# A helical minibinder against a Paenibacillaceae biofilm regulator

The starting design is an 80-residue minibinder, two helices joined by an acidic loop, lying along a largely helical target: the master regulator for biofilm formation from Paenibacillaceae, or possibly one domain of it.

Target: MEHFTNTEMVVREDILAKTKELAQLLTTSTEVQFYQQAERQIATNEHIQTLISAIKKKQKEIVAFEKFDNEVMVKKIEKEIEDLQDELDNIPIVREFQQSQVDINYQLQLVMSVIRDTIADKINVEAGETPPPSTCSE

Starting design: SEEARERIRRLLEEMEEAAREFLRRMYRSWWDPDSDSDDDDDGSGAGRFSFPLREFLRSLIEHLLEIAEVLEEMEEEEAA

Predicted starting complex, target first:
């Protein structure tokens, strides 16, 4: 009968529409656009790219010294990496980039929470099943 | 059916793990040793964020579509 199809299509279509809305929000959100813009500025900044390349080279060196069990060199290179990371983190566009990561993390967690709650409610309403234990806010 | 509910629960857990992995990659991708390969030849000219975002969105959409199929399957079983 059409009402079976109608009801099932409404629920499935609602999920698919919410999924498309989510994908559009994530790809066109102000937070994602700021992140992409900052990433682009970072990619064209020669000083930042020099710092990143130096960090990557030192991270490869540390792996080699760890294989040879040379803790003196490992600790020395770890300090050098920290100094380079500190210099990188003090650059304003890098700070803005890191803030956009925090904003995207928050936005993503909200969206994932809505998805989980919506699906869990649908399952519980149809089945009468007790929801899984929630994490207490504390 | 209880089997279908467990599949949905498992799919939700996989989605949450994909979100955590995306966030982990986003926070550390540009200075992380795991990105030490010089293979940034995806050819799109997109930054490092665009690649992990696209990968995450693809995984998310696939899991949600699979959940929708399982939900439809459950409704058919209950109607039977």

The binder's first helix follows the target from I123 past M112 to Q101, with binder E16 forming a salt bridge to target R116. At its end, binder W30 nestles among target I42, I52, V94 and F97. The second helix runs back past target V32, L26 and T19, bringing an acidic tail near target E8 and E126. All structures here are modeled, and every effect on binding is a prediction, not a measurement.

Each substitution is in the binder and is judged against the working design, the best so far.

## Trial 1: L12→F, A19→M, L64→R

L12 rests on target I119, A19 on target L108 and M112, and L64 on target T19 and I115. Introducing F, M and R here sharply lowers predicted affinity. No reliable pose emerges. Putting arginine's charge against a largely nonpolar surface is a plausible cause, though either of the other enlargements could contribute.

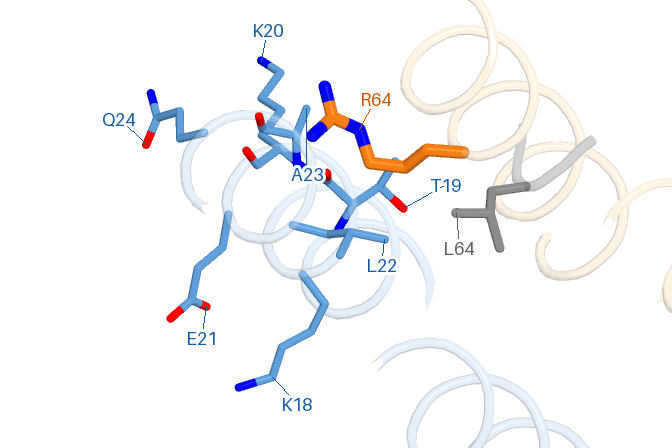
L64→R, with the variant laid onto the earlier pose, beside target K18 to Q24; in close-ups the old side chain is gray, the new one orange and target residues blue. These views use one predicted model apiece and draw its polar contacts as dashes; the discussion ignores those that don't recur across predictions.

## Trial 2: L71→R

L71 only grazes target I15 and K122. Relative to the working design, L71→R is predicted to bind worse. The arginine forms a salt bridge with target E126 but also sits near target K122, where repulsion may outweigh the gain.

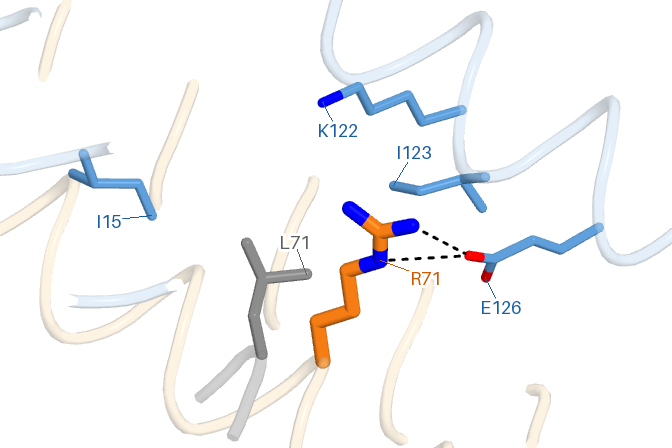
L71→R with target I15, K122, I123 and E126.

## Trial 3: G47→H, R48→Q, L60→Y

In the loop, G47 has no lasting target contact and R48 brushes target E39; L60, in the second helix, lies against target L22 and M112. The predicted advantage goes heavily to the working design. The variant cannot be placed confidently. I suspect tyrosine is too large and polar for the leucine's site, but the loop changes are not excluded.

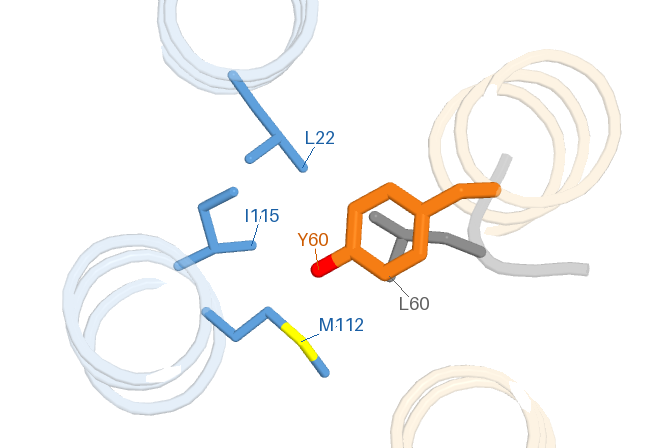
L60→Y with target L22, M112 and I115.

## Trial 4: L53→F

L53, in the second helix, makes glancing contact with target L26 and V32. The L53→F variant is predicted to engage the target more strongly, and it becomes the working design. The ring settles against target L26, T27 and V32, apparently filling space that leucine leaves open. Elsewhere, binder Y27 gains contact with target N105, and binder L71 with target K122.

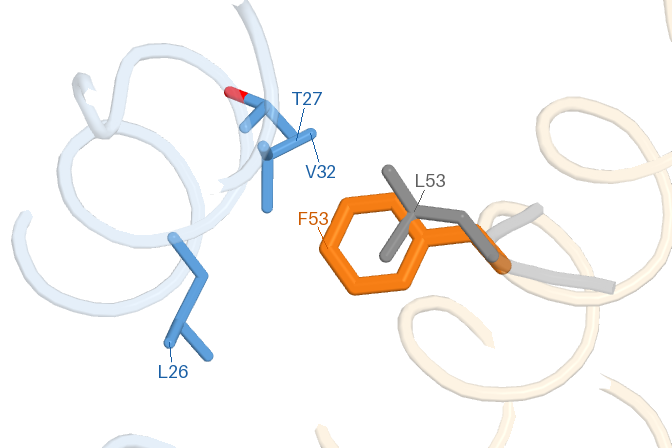
L53→F with target L26, T27 and V32.

## Trial 5: D39→E

Binder D39 sits in the loop without a steady target partner. Introducing D39→E leaves predicted affinity about the same, and it is not kept. Glutamate finds no partner either, as one might expect from lengthening an acid that lies off the interface.

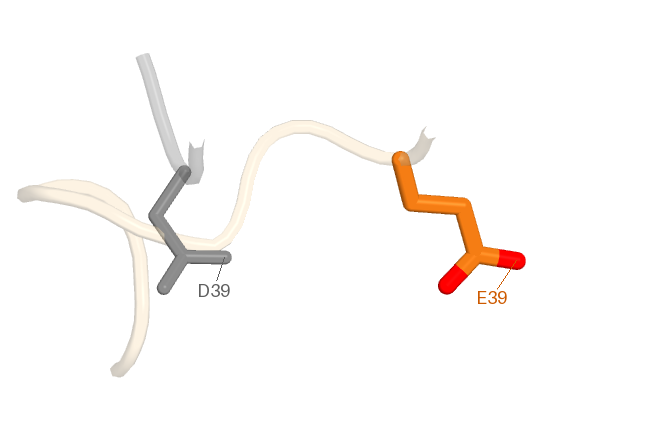
D39→E, with the old binder laid onto the new pose and no target residue close enough to draw.

## Trial 6: I61→L, L71→W

I61 touches target T19, and L71 now leans on target K122. Relative to the working design, the pair is expected to bind worse. L61 adds target L16, and W71 spreads across target K122, I123 and E126, but binder Y27 loses target N105 and binder F49 loses target Q36 and I104. Extra bulk at one end may unseat the binder farther along.

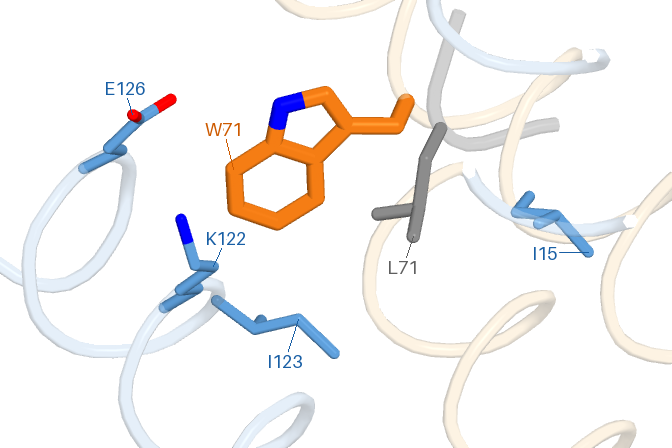
L71→W with target I15, K122, I123 and E126.

## Trial 7: M26→K, D36→S, M74→K

M26 fits among target Y35, Q101 and I104, with a backbone hydrogen bond to Q101. Loop residue D36 pairs with target K60, while M74 has no regular partner. The prediction strongly favors the working design. No dependable pose is found; my first suspect is the charge lysine brings into the pocket around binder 26, though it is not tested alone.

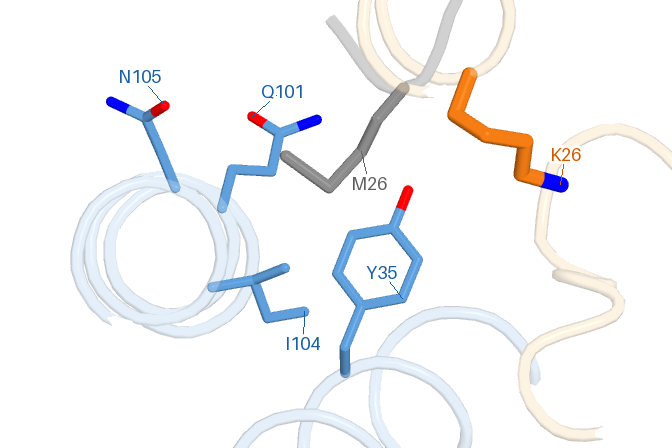
M26→K, with the variant laid onto the earlier pose, beside target Y35, Q101, I104 and N105.

## Trial 8: F56→A, L57→M

These neighbors in the second helix reach different surfaces: F56 meets target L108, and L57 meets target L26. The variant is modeled as engaging the target less strongly than the working design. M57 reaches target L22, L25 and L26, but A56 has no steady contact. The pose shifts, and binder F49 leaves target V32, Y35 and Q36. Losing the ring at 56 probably removes a support that sets the helix's position.

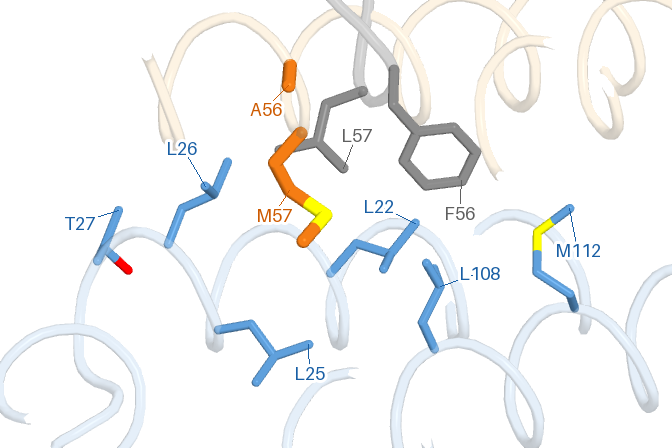
L57→M and F56→A with target L22, L25, L26, T27, L108 and M112.

## Trial 9: L23→M, F53→W, E76→Q

L23 contacts target N105 and L108, F53 covers target L26, T27 and V32, and E76 lies near the like-charged target E8. Introducing the three substitutions greatly decreases predicted affinity. M23 keeps the same partners and Q76 removes the repulsion, but W53 retains only target T27. Tryptophan may be too big to seat there, although the other changes could share the blame.

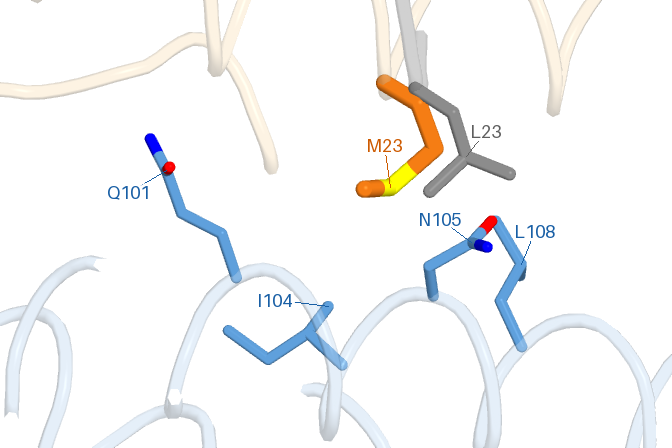
L23→M with target Q101, I104, N105 and L108.

## Trial 10: L12→F, A68→P

L12 lies against target I119, and A68 against target I15. Relative to the working design, this variant probably binds far worse, according to the model. It has no trustworthy pose. Proline lacks the amide hydrogen a helix needs and may distort the second helix. L12→F also appears in trial 1, so crowding there remains possible.

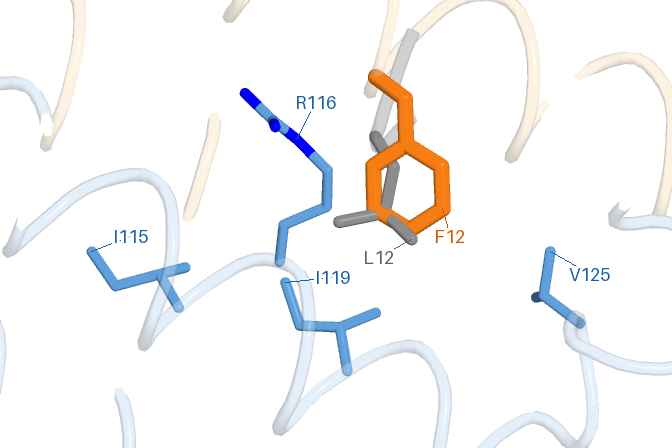
L12→F with target I115, R116, I119 and V125.

## Trial 11: R9→K, Y27→L, L71→P

R9 touches target I123 and L71 touches target K122; Y27 lies along target Q101 and N105, hydrogen bonding to the Q101 backbone. In predicted binding, the working design wins by a wide margin. The variant's placement is too uncertain to read contacts. Leucine cannot make tyrosine's side-chain hydrogen bond, and proline again interrupts a helix; either could matter.

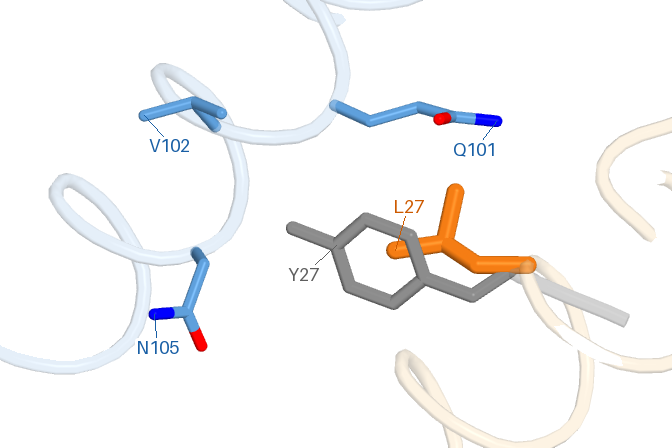
Y27→L with target Q101, V102 and N105.

## Trial 12: D36→N

Binder D36 makes a salt bridge from the loop to target K60. The D36→N variant is predicted to engage the target about as strongly as the working design, which stays. Asparagine loses that contact, suggesting that the bridge contributes little, perhaps because water competes for it. Its loss is therefore an unlikely explanation for trial 7.

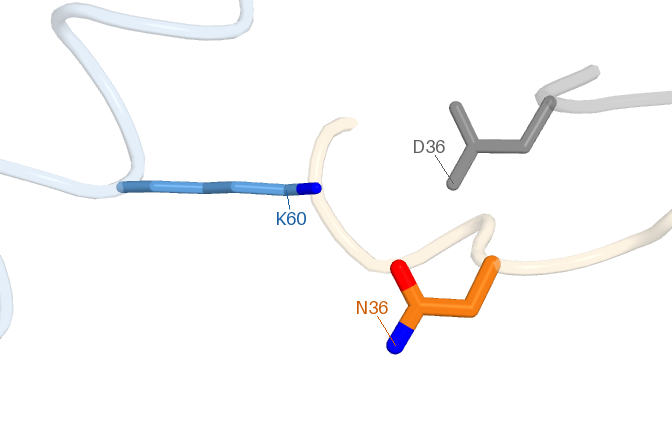
D36→N, with the old binder laid onto the new pose, beside target K60.

## Trial 13: R9→L, A19→Y, E76→R

R9 touches target I123, A19 faces target L108 and M112, and E76 is close to target E8. Introducing all three leaves computed affinity essentially unchanged, and none is kept. L9 still meets target I123. Y19 hydrogen bonds to target N105 and the Q109 backbone, while R76 bridges to target E8 but approaches target R12. Binder L23 loses target L108 and binder L60 loses target M112, so gains and losses may cancel. Position 19 can evidently hold a large side chain, which argues against size alone there explaining trial 1.

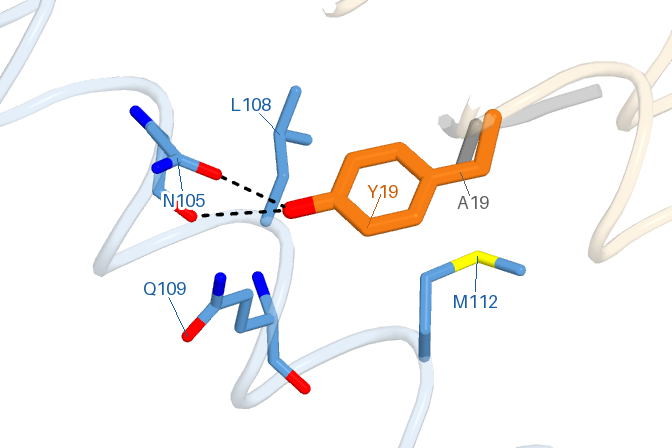
A19→Y with target N105, L108, Q109 and M112.

## Trial 14: L57→M, I61→A, L65→I

Along one face of the second helix, L57 meets target L26, I61 target T19, and L65 target L16. Relative to the working design, the combination is predicted to bind better, and all three are carried forward. M57 now lies across target T19, L22 and A23; A61 keeps target T19; and I65 reaches target R12, I15 and L16. Binder F53 trades target V32 for A23. The smaller residue at 61 may make room for methionine and let the helix settle. Since L57→M also appears in trial 8, its value may depend on its neighbors.

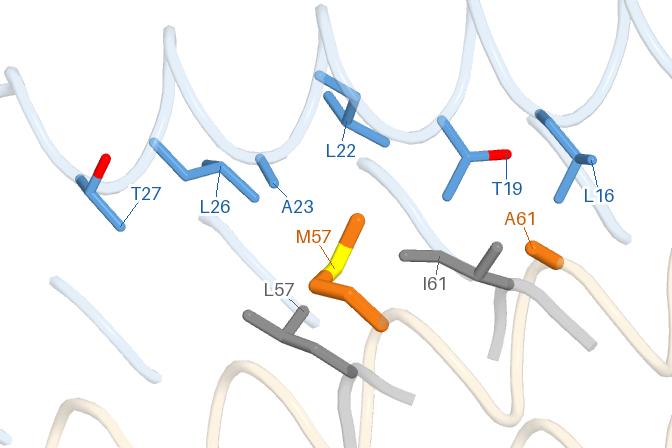
L57→M and I61→A with target L16, T19, L22, A23, L26 and T27.

## Trial 15: R9→Y

R9, early in the first helix, rests against target I123. The predicted comparison of R9→Y with the working design is roughly a tie, so arginine stays. Tyrosine merely skims target I123 and N124, consistent with a peripheral position that asks little of its side chain.

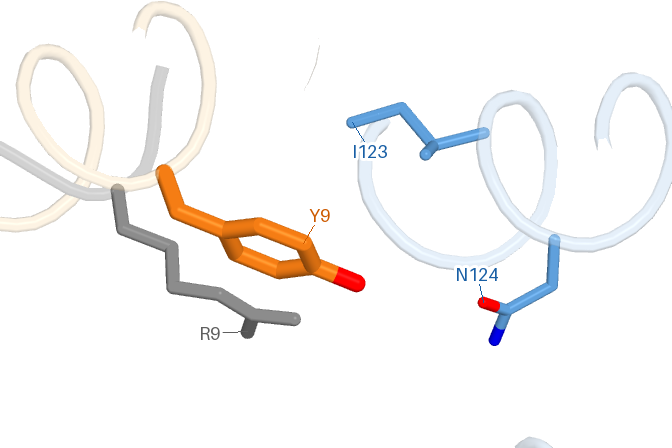
R9→Y with target I123 and N124.

## Trial 16: L23→F, F49→Y, E78→N

L23 contacts target N105 and L108, F49 sits against target V32, Y35 and Q36, and E78 lies near target E126. The variant is predicted to engage the target much less strongly than the working design. F23 keeps only target N105, Y49 exchanges its old partners for target E39, and N78 has no steady contact. The added hydroxyl may draw the ring at 49 out of its site, though bulk at 23 could also interfere.

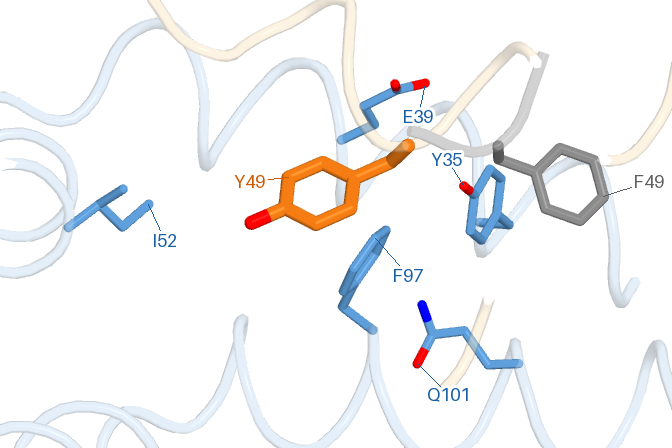
F49→Y, with the old binder laid onto the new pose, beside target Y35, E39, I52, F97 and Q101.

## Trial 17: S29→F, F53→V

S29, near the end of the first helix, lightly touches target Y35 and E39; F53 covers target A23, L26 and T27. Introducing both substitutions cuts predicted affinity severely. F29 makes a backbone hydrogen bond to target K56, but V53 has no lasting contact, and binder M57 slips from target T19 toward L26. Valine seems too short to fill the site, in keeping with trial 4, though the new ring at 29 may also cost something.

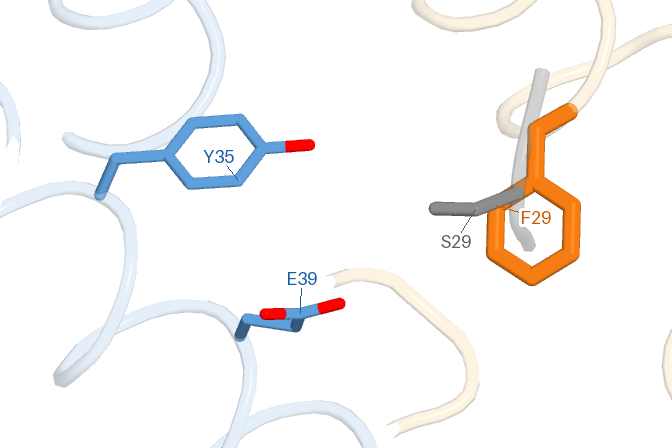
S29→F with target Y35 and E39.

## Trial 18: L23→V, E72→R

L23 lies against target N105 and L108, while E72 has no steady partner in the working design. The pair is predicted to bind better, and both are kept. V23 retains only target N105, and R72 just brushes target F4 and E8, so the contacts do not explain the gain. Less crowding at 23 or a better charge match near target E8 are possibilities that this trial cannot separate.

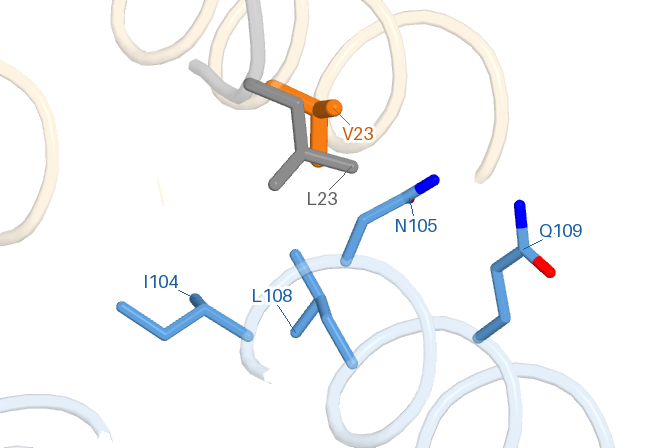
L23→V with target I104, N105, L108 and Q109.

## What the target wants

The best design carries L23→V, L53→F, L57→M, I61→A, L65→I and E72→R. It is predicted to bind far better than the start, with a confidently modeled interface.

Final design: SEEARERIRRLLEEMEEAAREFVRRMYRSWWDPDSDSDDDDDGSGAGRFSFPFREFMRSLAEHLIEIAEVLREMEEEEAA

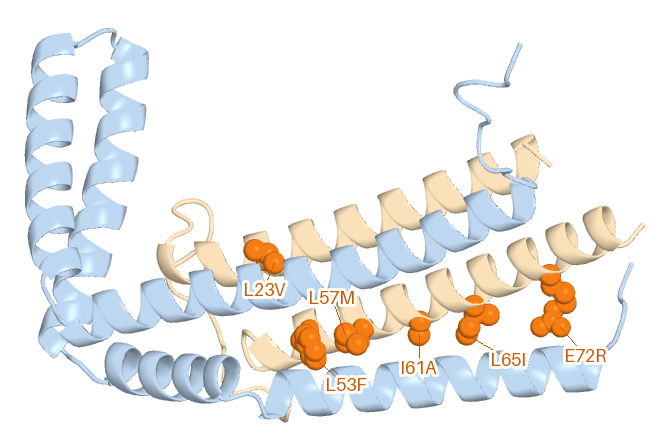
The final complex, with the target pale blue, the binder pale orange and side chains that differ from the start as orange spheres.

The predictions favor a long nonpolar interface with carefully sized side chains. The clearest evidence is at binder 53, where phenylalanine improves on leucine against the patch around target L26 and T27, while variants carrying valine or tryptophan fare much worse. Binder M57, A61 and I65 succeed as a set along the target helix from R12 to A23. Valine at 23 and arginine at 72 are likewise supported only together.

The models also favor keeping binder F49 against target V32 and Y35, F56 against target L108, and nonpolar L12, M26, L60 and L64, although changes to these all come in combinations. Binder W30 and W31 occupy a hydrophobic region around target F97 and L88, and binder E16 pairs with target R116, but none of the three is varied.

Binder position 9 and loop positions 36 and 39 appear tolerant, and no replacement tried at 71 improves on leucine. The predictions argue against prolines within the helices, charges in nonpolar sites, and new salt bridges or hydrogen bonds that come at the expense of existing packing.